The target is the nucleoid-associated protein SACE_0254 from Actinomycetes. The site lies along a helix rich in methionine and glutamine, together with a second helical stretch and nearby leucine-bearing loops. Every structure and outcome described here comes from prediction, with no experimental measurement behind it.

Target sequence: MQPGGQPNMQQIMEQAQKMQQQLMTAQQELAEAEVSGSAGGGLVTAVVSGSGELKSVAIDPKAVDPDDTDTLSDLVVAAVRDANRAAQELQQEKMGPVTGALGGGQGLGGLGLPGL

Starting minibinder, 83 residues: SQRERDERQIRRFVARFLRFFRREIGRGRLHRRGRRALRAARREPVPDVLERAADLFAESPDPYFRSFALILRVILRALRASE

In silico complex, binder last:
């Protein structure tokens, strides 16, 4: 009989708990990380956390026209969207290794489960 | 039995995820479904508990919880294979 045979549920649960801890760590890193986005050639810069929470907006005075606040509002929205795109990329960077282990020899994917 | 111990361990694991999910997701439809799923986790058969929780997490806009859905589905597959 081959050593290691089919994994028992205890081994599966241990690997699931390890992956859960890795995901918790990645989520904490995302919450503490900051990424930025910009619009108007840098006139507006937004900073969001890795989880997408808006932290700050910096507006160059050159972007401010009291008679045209709609343009400034549009620039803010665009900067925030750009920052959120960057946050999504960071999320994939931090989460990808953990979920990619499902297909590799480590983590749950390495357990040889039927139906893979 | 070993199956009963495994199922109790899985049930506690899923409940921990659901409590964390409810804390991190804002109020709304997913939060209320998380509360119902947590209540169901104490009564329903473990395969149904896993499937319900995984489906719920897969609907989250947060990739962190979508990853939890994958973990739960692997556990479900393993539990079914052990029968």
């Amino acid at each position: 009989m081959q050593p290691g045979g089919q994994p028992n549920m205890q081994q599966i649960m241990e690997q699931a708990q390890k992956m859960q801890q890795q995901l918790m760590t990645a989520q904490q890193e995302l919450a503490e990380a900051e990424v930025s986005g910009s619009a108007g050639g840098g006139l507006v810069t937004a900073v969001v956390s890795g989880s997408g929470e808006l932290k700050s907006v910096a507006i160059d005075p050159k972007a401010v026209d009291p008679d045209d606040t709609d343009t400034l509002s549009d620039l803010v929205v665009a900067a925030v969207r750009d920052a959120n795109r960057a946050a999504q990329e960071l999320q994939q960077e931090k989460m990808g290794p953990v979920t990619g282990a499902l297909g590799g020899g480590q983590g749950l994917g390495g357990l040889g489960l039927p139906g893979l | 039995s070993q199956r009963e111990r495994d199922e109790r361990q899985i049930r506690r694991f899923v409940a921990r995820f659901l409590r964390f999910f409810r804390r991190e997701i804002g109020r709304g439809r997913l939060h209320r479904r998380g509360r119902r799923a947590l209540r169901a986790a104490r009564r329903e058969p473990v395969p149904d508990v896993l499937e319900r929780a995984a489906d719920l997490f897969a609907e989250s806009p947060d990739p962190y919880f979508r990853s939890f859905a994958l973990i739960l589905r692997v556990i479900l597959r393993a539990l079914r294979a052990s029968e």

The binder initially meets the target through two helices. Helix 1 follows the target from M9 to M24, while helix 4 runs along the same stretch and also reaches target Q91, M95, L102 and the C-terminal loop.

## Trial 1

P63I/F68L ranks higher than the starting design and becomes the running best. On helix 4, I63 keeps proline's contact with target Q91 and adds M95, whereas L68 only grazes target Q20 and L23, where phenylalanine packed. Binder I71 loses target L108. The added nonpolar contact with methionine may outweigh these losses, though neither swap is tested alone.

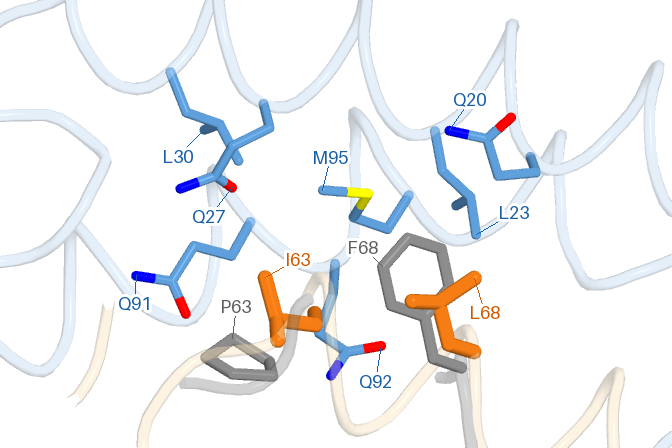
P63I/F68L near target Q20, L23, Q91 and M95, with old side chains gray, new ones orange and target residues blue. These views use one predicted model apiece and draw its polar contacts as dashes; the discussion ignores those that don't recur across predictions.

## Trial 2

Q9R/I10E scores far below the running best and is dropped. Both original helix 1 residues lie against target M13, and I10 also meets target M9. The variant cannot be placed reliably. A charge facing these methionines is plausibly costly, but this trial cannot separate the two swaps.

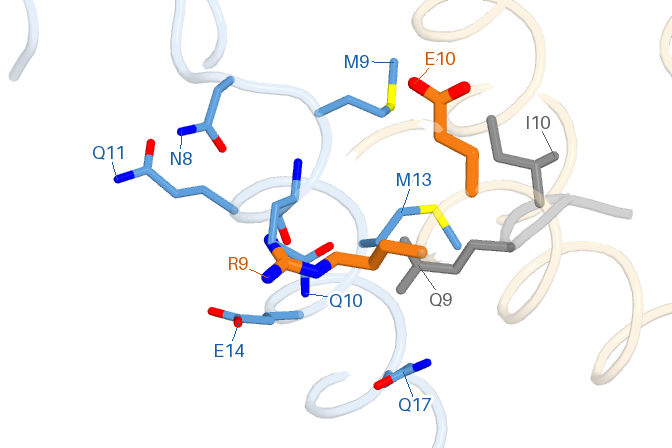
Q9R/I10E laid onto the earlier design's pose, beside target M9 and M13.

## Trial 3

R16K/F20Q/D62I/L79F scores above the running best, and all four swaps carry forward. On helix 1, position 16 gives up a marginal contact with target Q20, and position 20 has no steady partner before or after. Loop position 62 still skims target Q27. On helix 4, F79 touches target M9 less than leucine did, while binder A78 gains that methionine. These small shifts do not clearly explain the improvement.

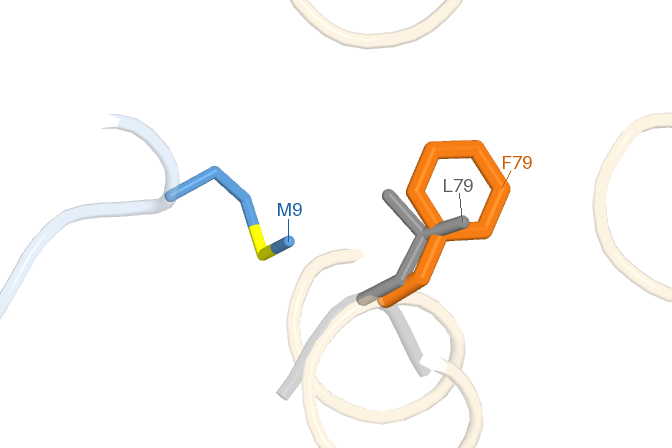
L79F beside target M9.

## Trial 4

I62V/L68I ranks about level with the running best, which stays. Position 62 remains at the fringe of target Q27 and position 68 still rests on target Q20, although binder A78 loses target M9. Both positions appear to accept a similar aliphatic side chain.

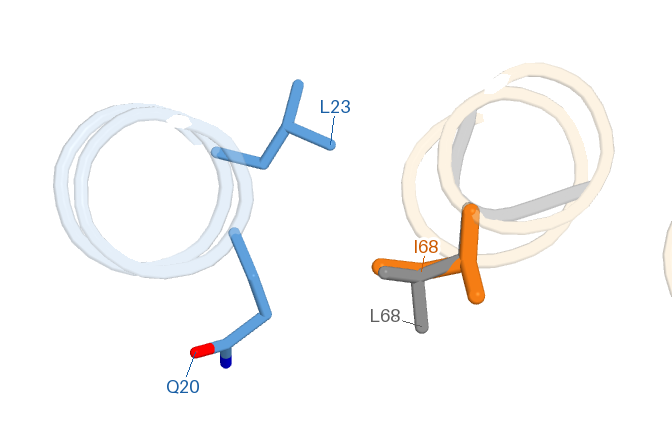
L68I with target Q20 and L23.

## Trial 5

With Y64I/R77S, the design ranks far lower and is set aside. Binder Y64 hydrogen-bonds to target Q20 and packs against L23, M24 and Q27. Isoleucine trades target Q20 and M24 for L30 and M95. Further along helix 4, R77 hydrogen-bonds to the backbone of target G115, whereas serine merely brushes P114. Binder Q20 gains target M24, but binder L70 and A78 lose target T99 and I12, respectively. The two missing hydrogen bonds may contribute to the drop.

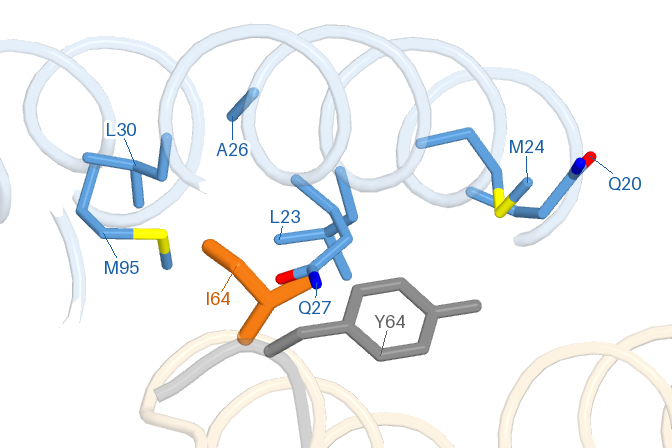
Y64I among target Q20, L23, M24, Q27, L30 and M95.

## Trial 6

Q9R/R22A/G26R/R29P leaves the ranking essentially unchanged and is not kept. R9 lies against target M13 as glutamine did, the other three positions have no steady target contact in either form, and binder A78 loses target M9. Tolerance of Q9R here points toward I10E as the likelier problem in trial 2.

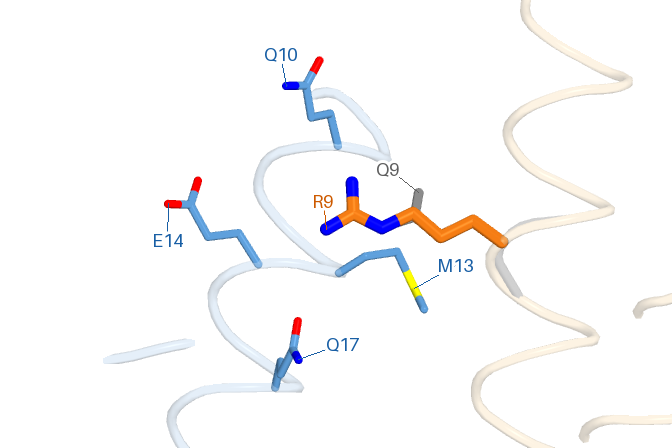
Q9R near target Q10, M13, E14 and Q17.

## Trial 7

I63E/A78L ranks lower, so the running best stands. E63 still meets target Q91 and M95, but puts a carboxylate beside the methionine. L78 keeps target I12 and exchanges M9 and L113 for L116. Elsewhere, target L102 passes from binder L70 to V74, binder I10 gains target M9, and binder I75 loses target A16. Either the charge at 63 or the bulk at 78 could be responsible.

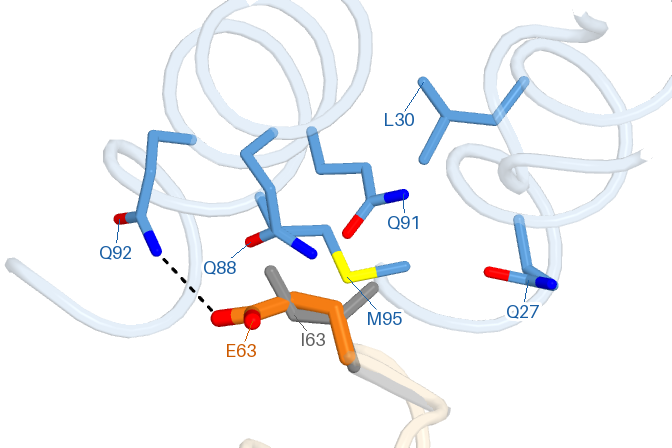
I63E near target Q27, Q91 and M95.

## Trial 8

I10E/V74I scores far below the running best and is discarded. Beforehand, binder I10 contacts target M13, and V74 on helix 4 contacts target L108 and L116. Afterward, the prediction gives no dependable arrangement of the complex. I10E is shared with trial 2, suggesting that glutamate suits this nonpolar patch poorly, although V74I may contribute.

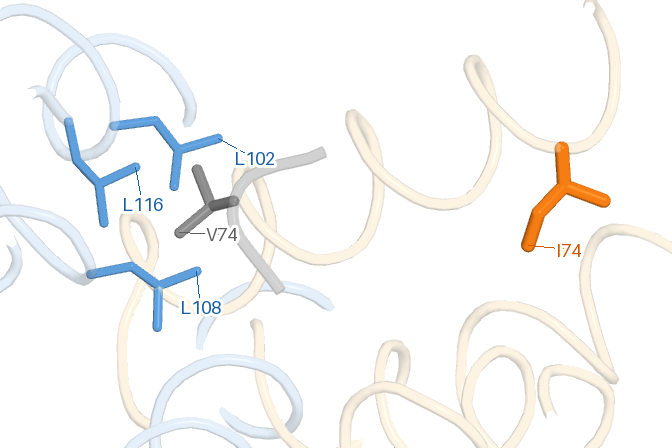
V74I laid onto the earlier design's pose, with target L102, L108 and L116.

## Trial 9

The helix 4 pair L70F/I75Y ranks far lower and is not retained. F70 holds target T99 but loses L102. Y75 keeps target M13 and A16, adds I12 and hydrogen-bonds to the M13 backbone, while binder A78 loses target M9. The new contacts do not account for the outcome. One possibility is that the aromatic rings are too bulky for close packing between the helices.

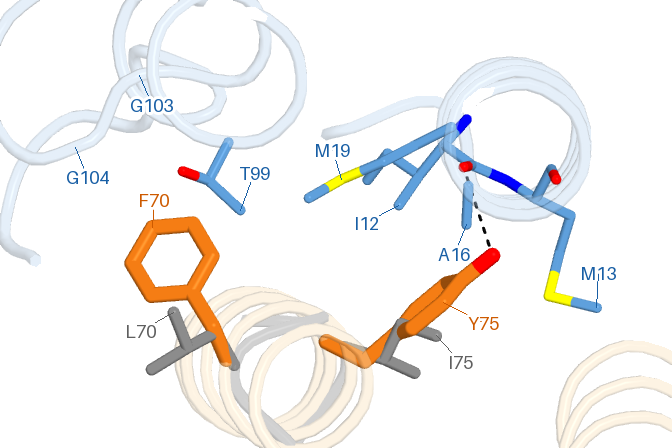
L70F/I75Y with target I12, M13, A16 and T99.

## Trial 10

Y64R/S67I scores below the running best, which is unchanged. R64 preserves packing with target L23, M24 and Q27 but lacks tyrosine's hydrogen bond to Q20. I67 keeps target L23 and adds M95. Binder L70, I75 and A78 lose target T99, A16 and M9, respectively. As in trial 5, removing the tyrosine accompanies a decline, though the second swap again clouds the cause.

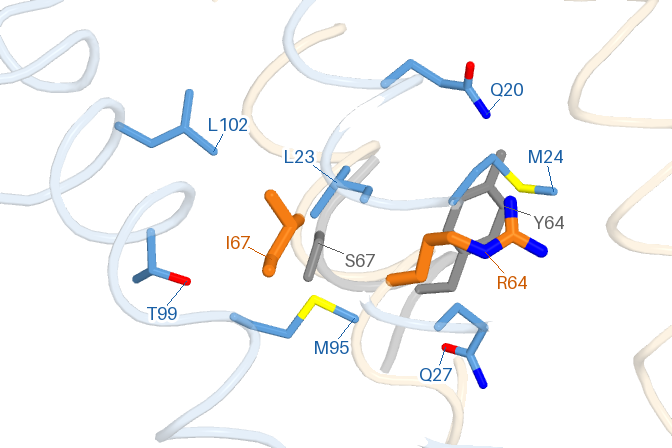
Y64R/S67I beside target Q20, L23, M24, Q27 and M95.

## Trial 11

I10E/F17G/Y64F/A78V ranks far lower and is dropped. In the running best, I10 meets target M13, F17 and Y64 both engage target Q20, and A78 sits against target M9, I12 and L113. The variant's placement is too uncertain to assign contacts, as with the earlier I10E designs. That swap may be sufficient, but glycine could also destabilize helix 1, and F64 has no hydroxyl for hydrogen bonding.

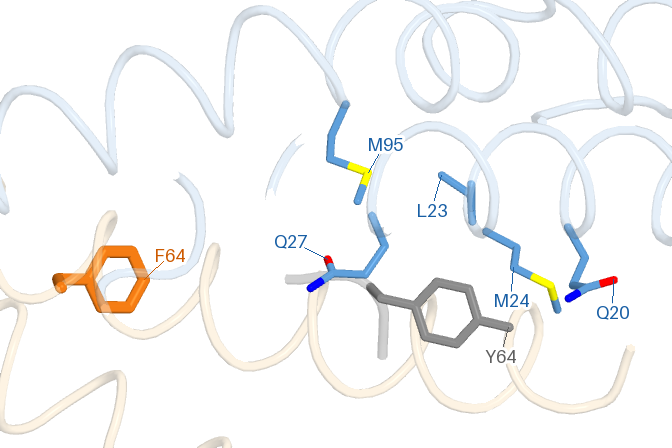
Y64F laid onto the earlier design's pose, near target Q20, L23, M24 and Q27.

## Trial 12

F17L/I71V ranks higher and becomes the running best. L17 on helix 1 maintains the contact with target Q20. V71 on helix 4 retains only target A16, giving up M19, Q20 and L102. Meanwhile, binder F13 gains target Q20, binder Y64 adds a backbone hydrogen bond with target Q27, and binder V74 reaches target L113. Trimming side chains may let neighbouring residues settle closer.

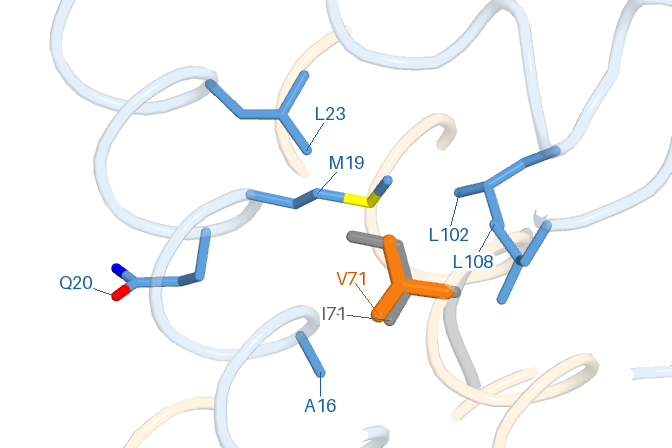
I71V with target A16, M19, Q20 and L102.

## Trial 13

V71I/S82Q scores on a par with the running best and is not adopted. Isoleucine keeps target A16 and recovers M19 and L102. At the end of helix 4, Q82 packs against target M9, where serine only skimmed Q6, P7 and M9. The extra contacts bring no evident benefit, and the harmless reversal at 71 hints that F17L mattered more in trial 12.

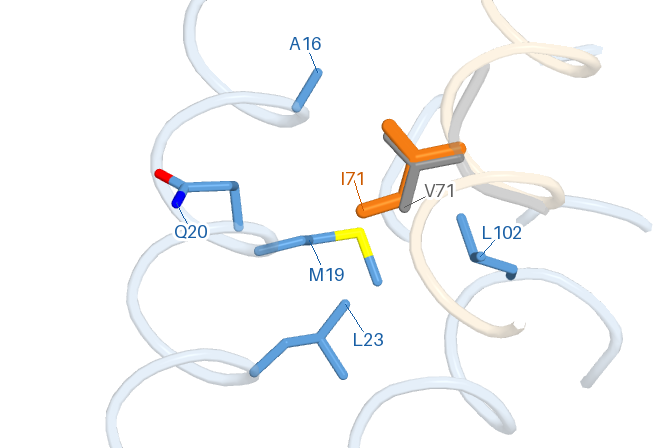
V71I beside target A16, M19 and L102.

## Trial 14

Q9L/V71I makes no appreciable difference to the ranking, and neither swap is kept. L9 has less contact with target M13 than glutamine had, while I71 adds target M19 to A16. Binder V74 loses target L113, and binder A78 loses target I12. A more hydrophobic residue at position 9 seems to offer little.

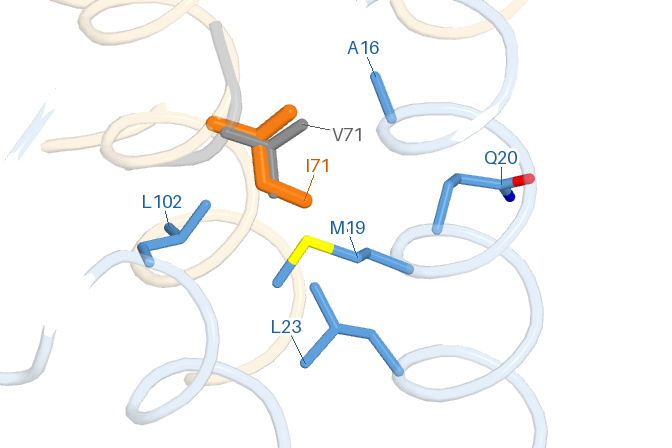
V71I near target A16, M19, Q20 and L23.

## Trial 15

L70K/A81L ranks alongside the running best without replacing it. By now L70 only grazes target L102, and lysine similarly brushes target T99 and L102. Position 81 rests on target P7 with either side chain. Both helix 4 positions appear peripheral enough to accept these changes in charge or size.

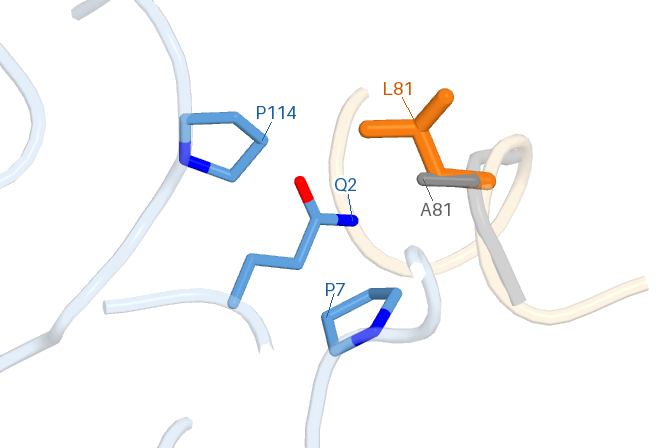
A81L with target Q2, P7 and P114.

## Trial 16

For R77I/A78V the ranking is about the same, and the running best remains. R77 no longer has its earlier hydrogen bond, so isoleucine just replaces a faint contact with target L116 by one with L113. V78 keeps target M9 and I12 but loses P7 and L113. A modest enlargement at 78 appears tolerable.

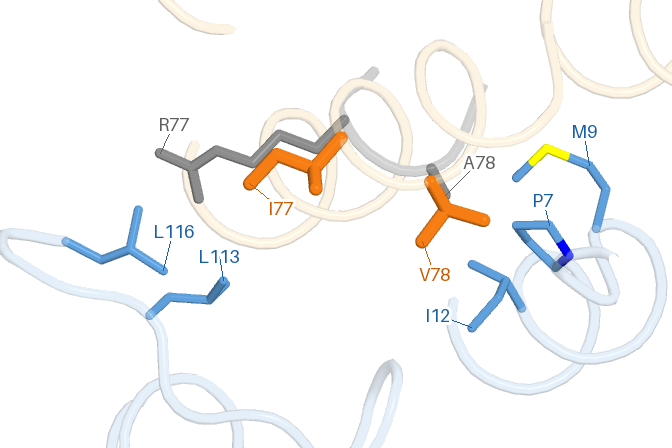
R77I/A78V among target P7, M9, I12, L113 and L116.

## Trial 17

D6K/A81L scores about even with the running best and is not carried forward. Position 6 on helix 1 contacts target M9 despite the charge reversal, and L81 again retains target P7. The contact at 6 probably does not depend on the sign of the charge.

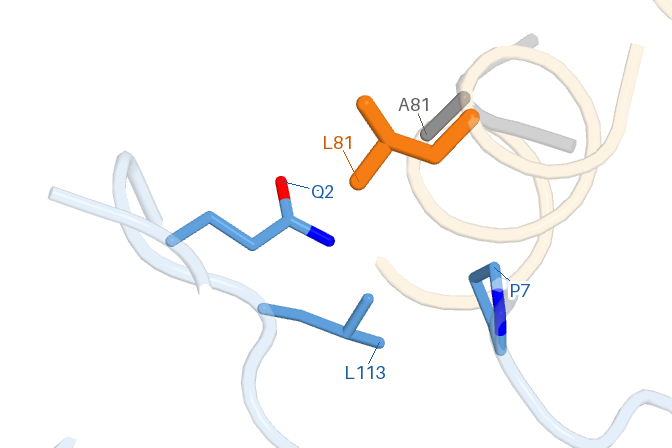
A81L beside target Q2, P7 and L113.

## Trial 18

L17Y/I63T/Y64M/V74F falls far below the running best and is discarded. Y17 and T63 keep their packing and add hydrogen bonds to target Q20 and Q91, respectively. M64 retains target L23, M24 and Q27 and adds M95, but loses both of tyrosine's hydrogen bonds. F74 keeps target L102 and L108 while trading L113 and L116 for I12. Losing the tyrosine or disturbing the leucine cluster could outweigh the new polar contacts, but no swap is isolated.

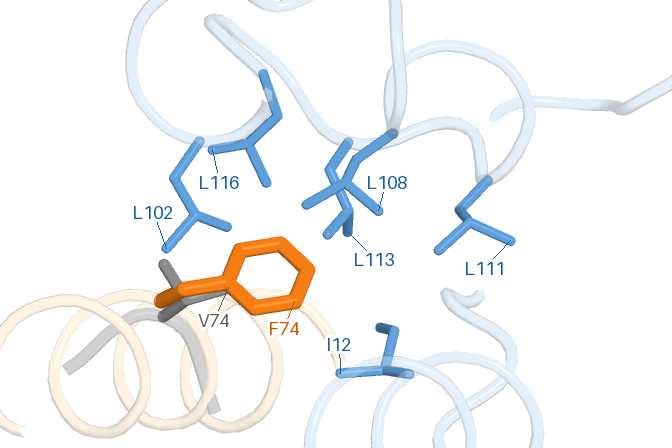
V74F among target I12, L102, L108, L113 and L116.

## Trial 19

Q9R/R22E/V49F/V71I ranks roughly level, leaving the running best in place. Position 9 shifts from target M13 to Q10, and I71 again adds target M19 and L102. Positions 22 and 49, on helices 1 and 3, have no steady target partner either way. Binder Y64 loses its backbone hydrogen bond with target Q27, and binder L68 and V74 lose target L23 and L113, respectively. The gains and losses may cancel.

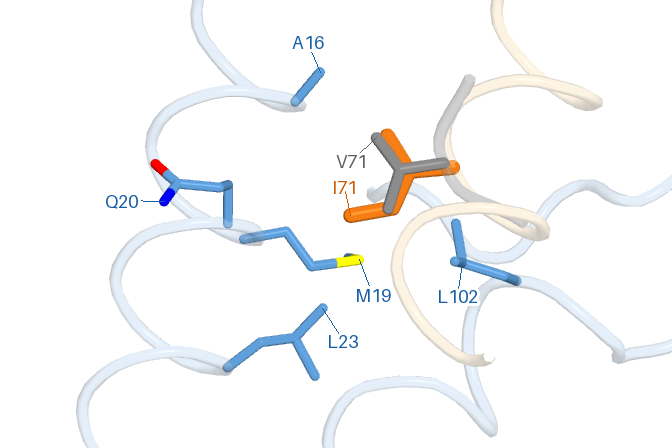
V71I with target A16, M19, L23 and L102.

## The final design and what the target favors

The overall best is the trial 12 design, carrying R16K/F17L/F20Q/D62I/P63I/F68L/I71V/L79F. It ranks far higher than the start, and its interface is predicted with confidence.

Final sequence: SQRERDERQIRRFVAKLLRQFRREIGRGRLHRRGRRALRAARREPVPDVLERAADLFAESPIIYFRSLALVLRVILRAFRASE

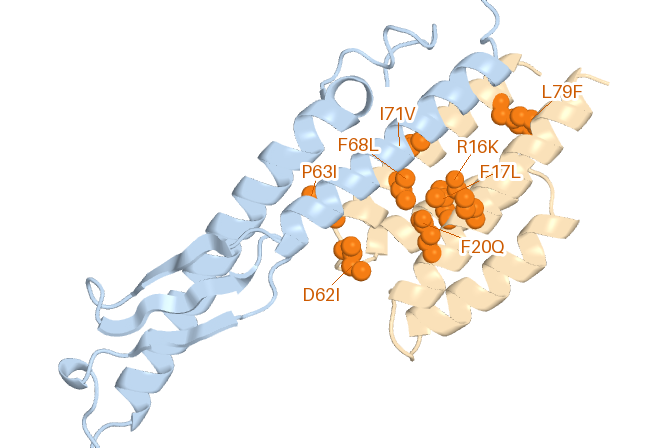
The final complex, with the target pale blue, the binder pale orange and side chains that differ from the start as orange spheres.

The predictions favor a largely nonpolar face of modestly sized side chains on binder helices 1 and 4. On helix 1, I10 covers target M13, F13 spans target M13 to Q20, and leucine suffices at 17. On helix 4, I63 meets target Q91 and M95, while Y64 combines packing against target L23 and M24 with hydrogen bonds to target Q20 and Q27. Aliphatic residues suit 68 and 75, valine or isoleucine serves at 71, V74 fits the target's leucine cluster, and alanine or valine fits at 78. Binder positions 6, 9 and 81 are more permissive.

The predictions most consistently disfavor designs with glutamate at 10 or without tyrosine at 64. They also argue against I63E with A78L, L70F with I75Y, and possibly phenylalanine at 74, although all of these judgments rest on combined swaps. Extra contacts or hydrogen bonds do not by themselves improve predicted binding, which appears to depend more on keeping the tyrosine and a close nonpolar fit.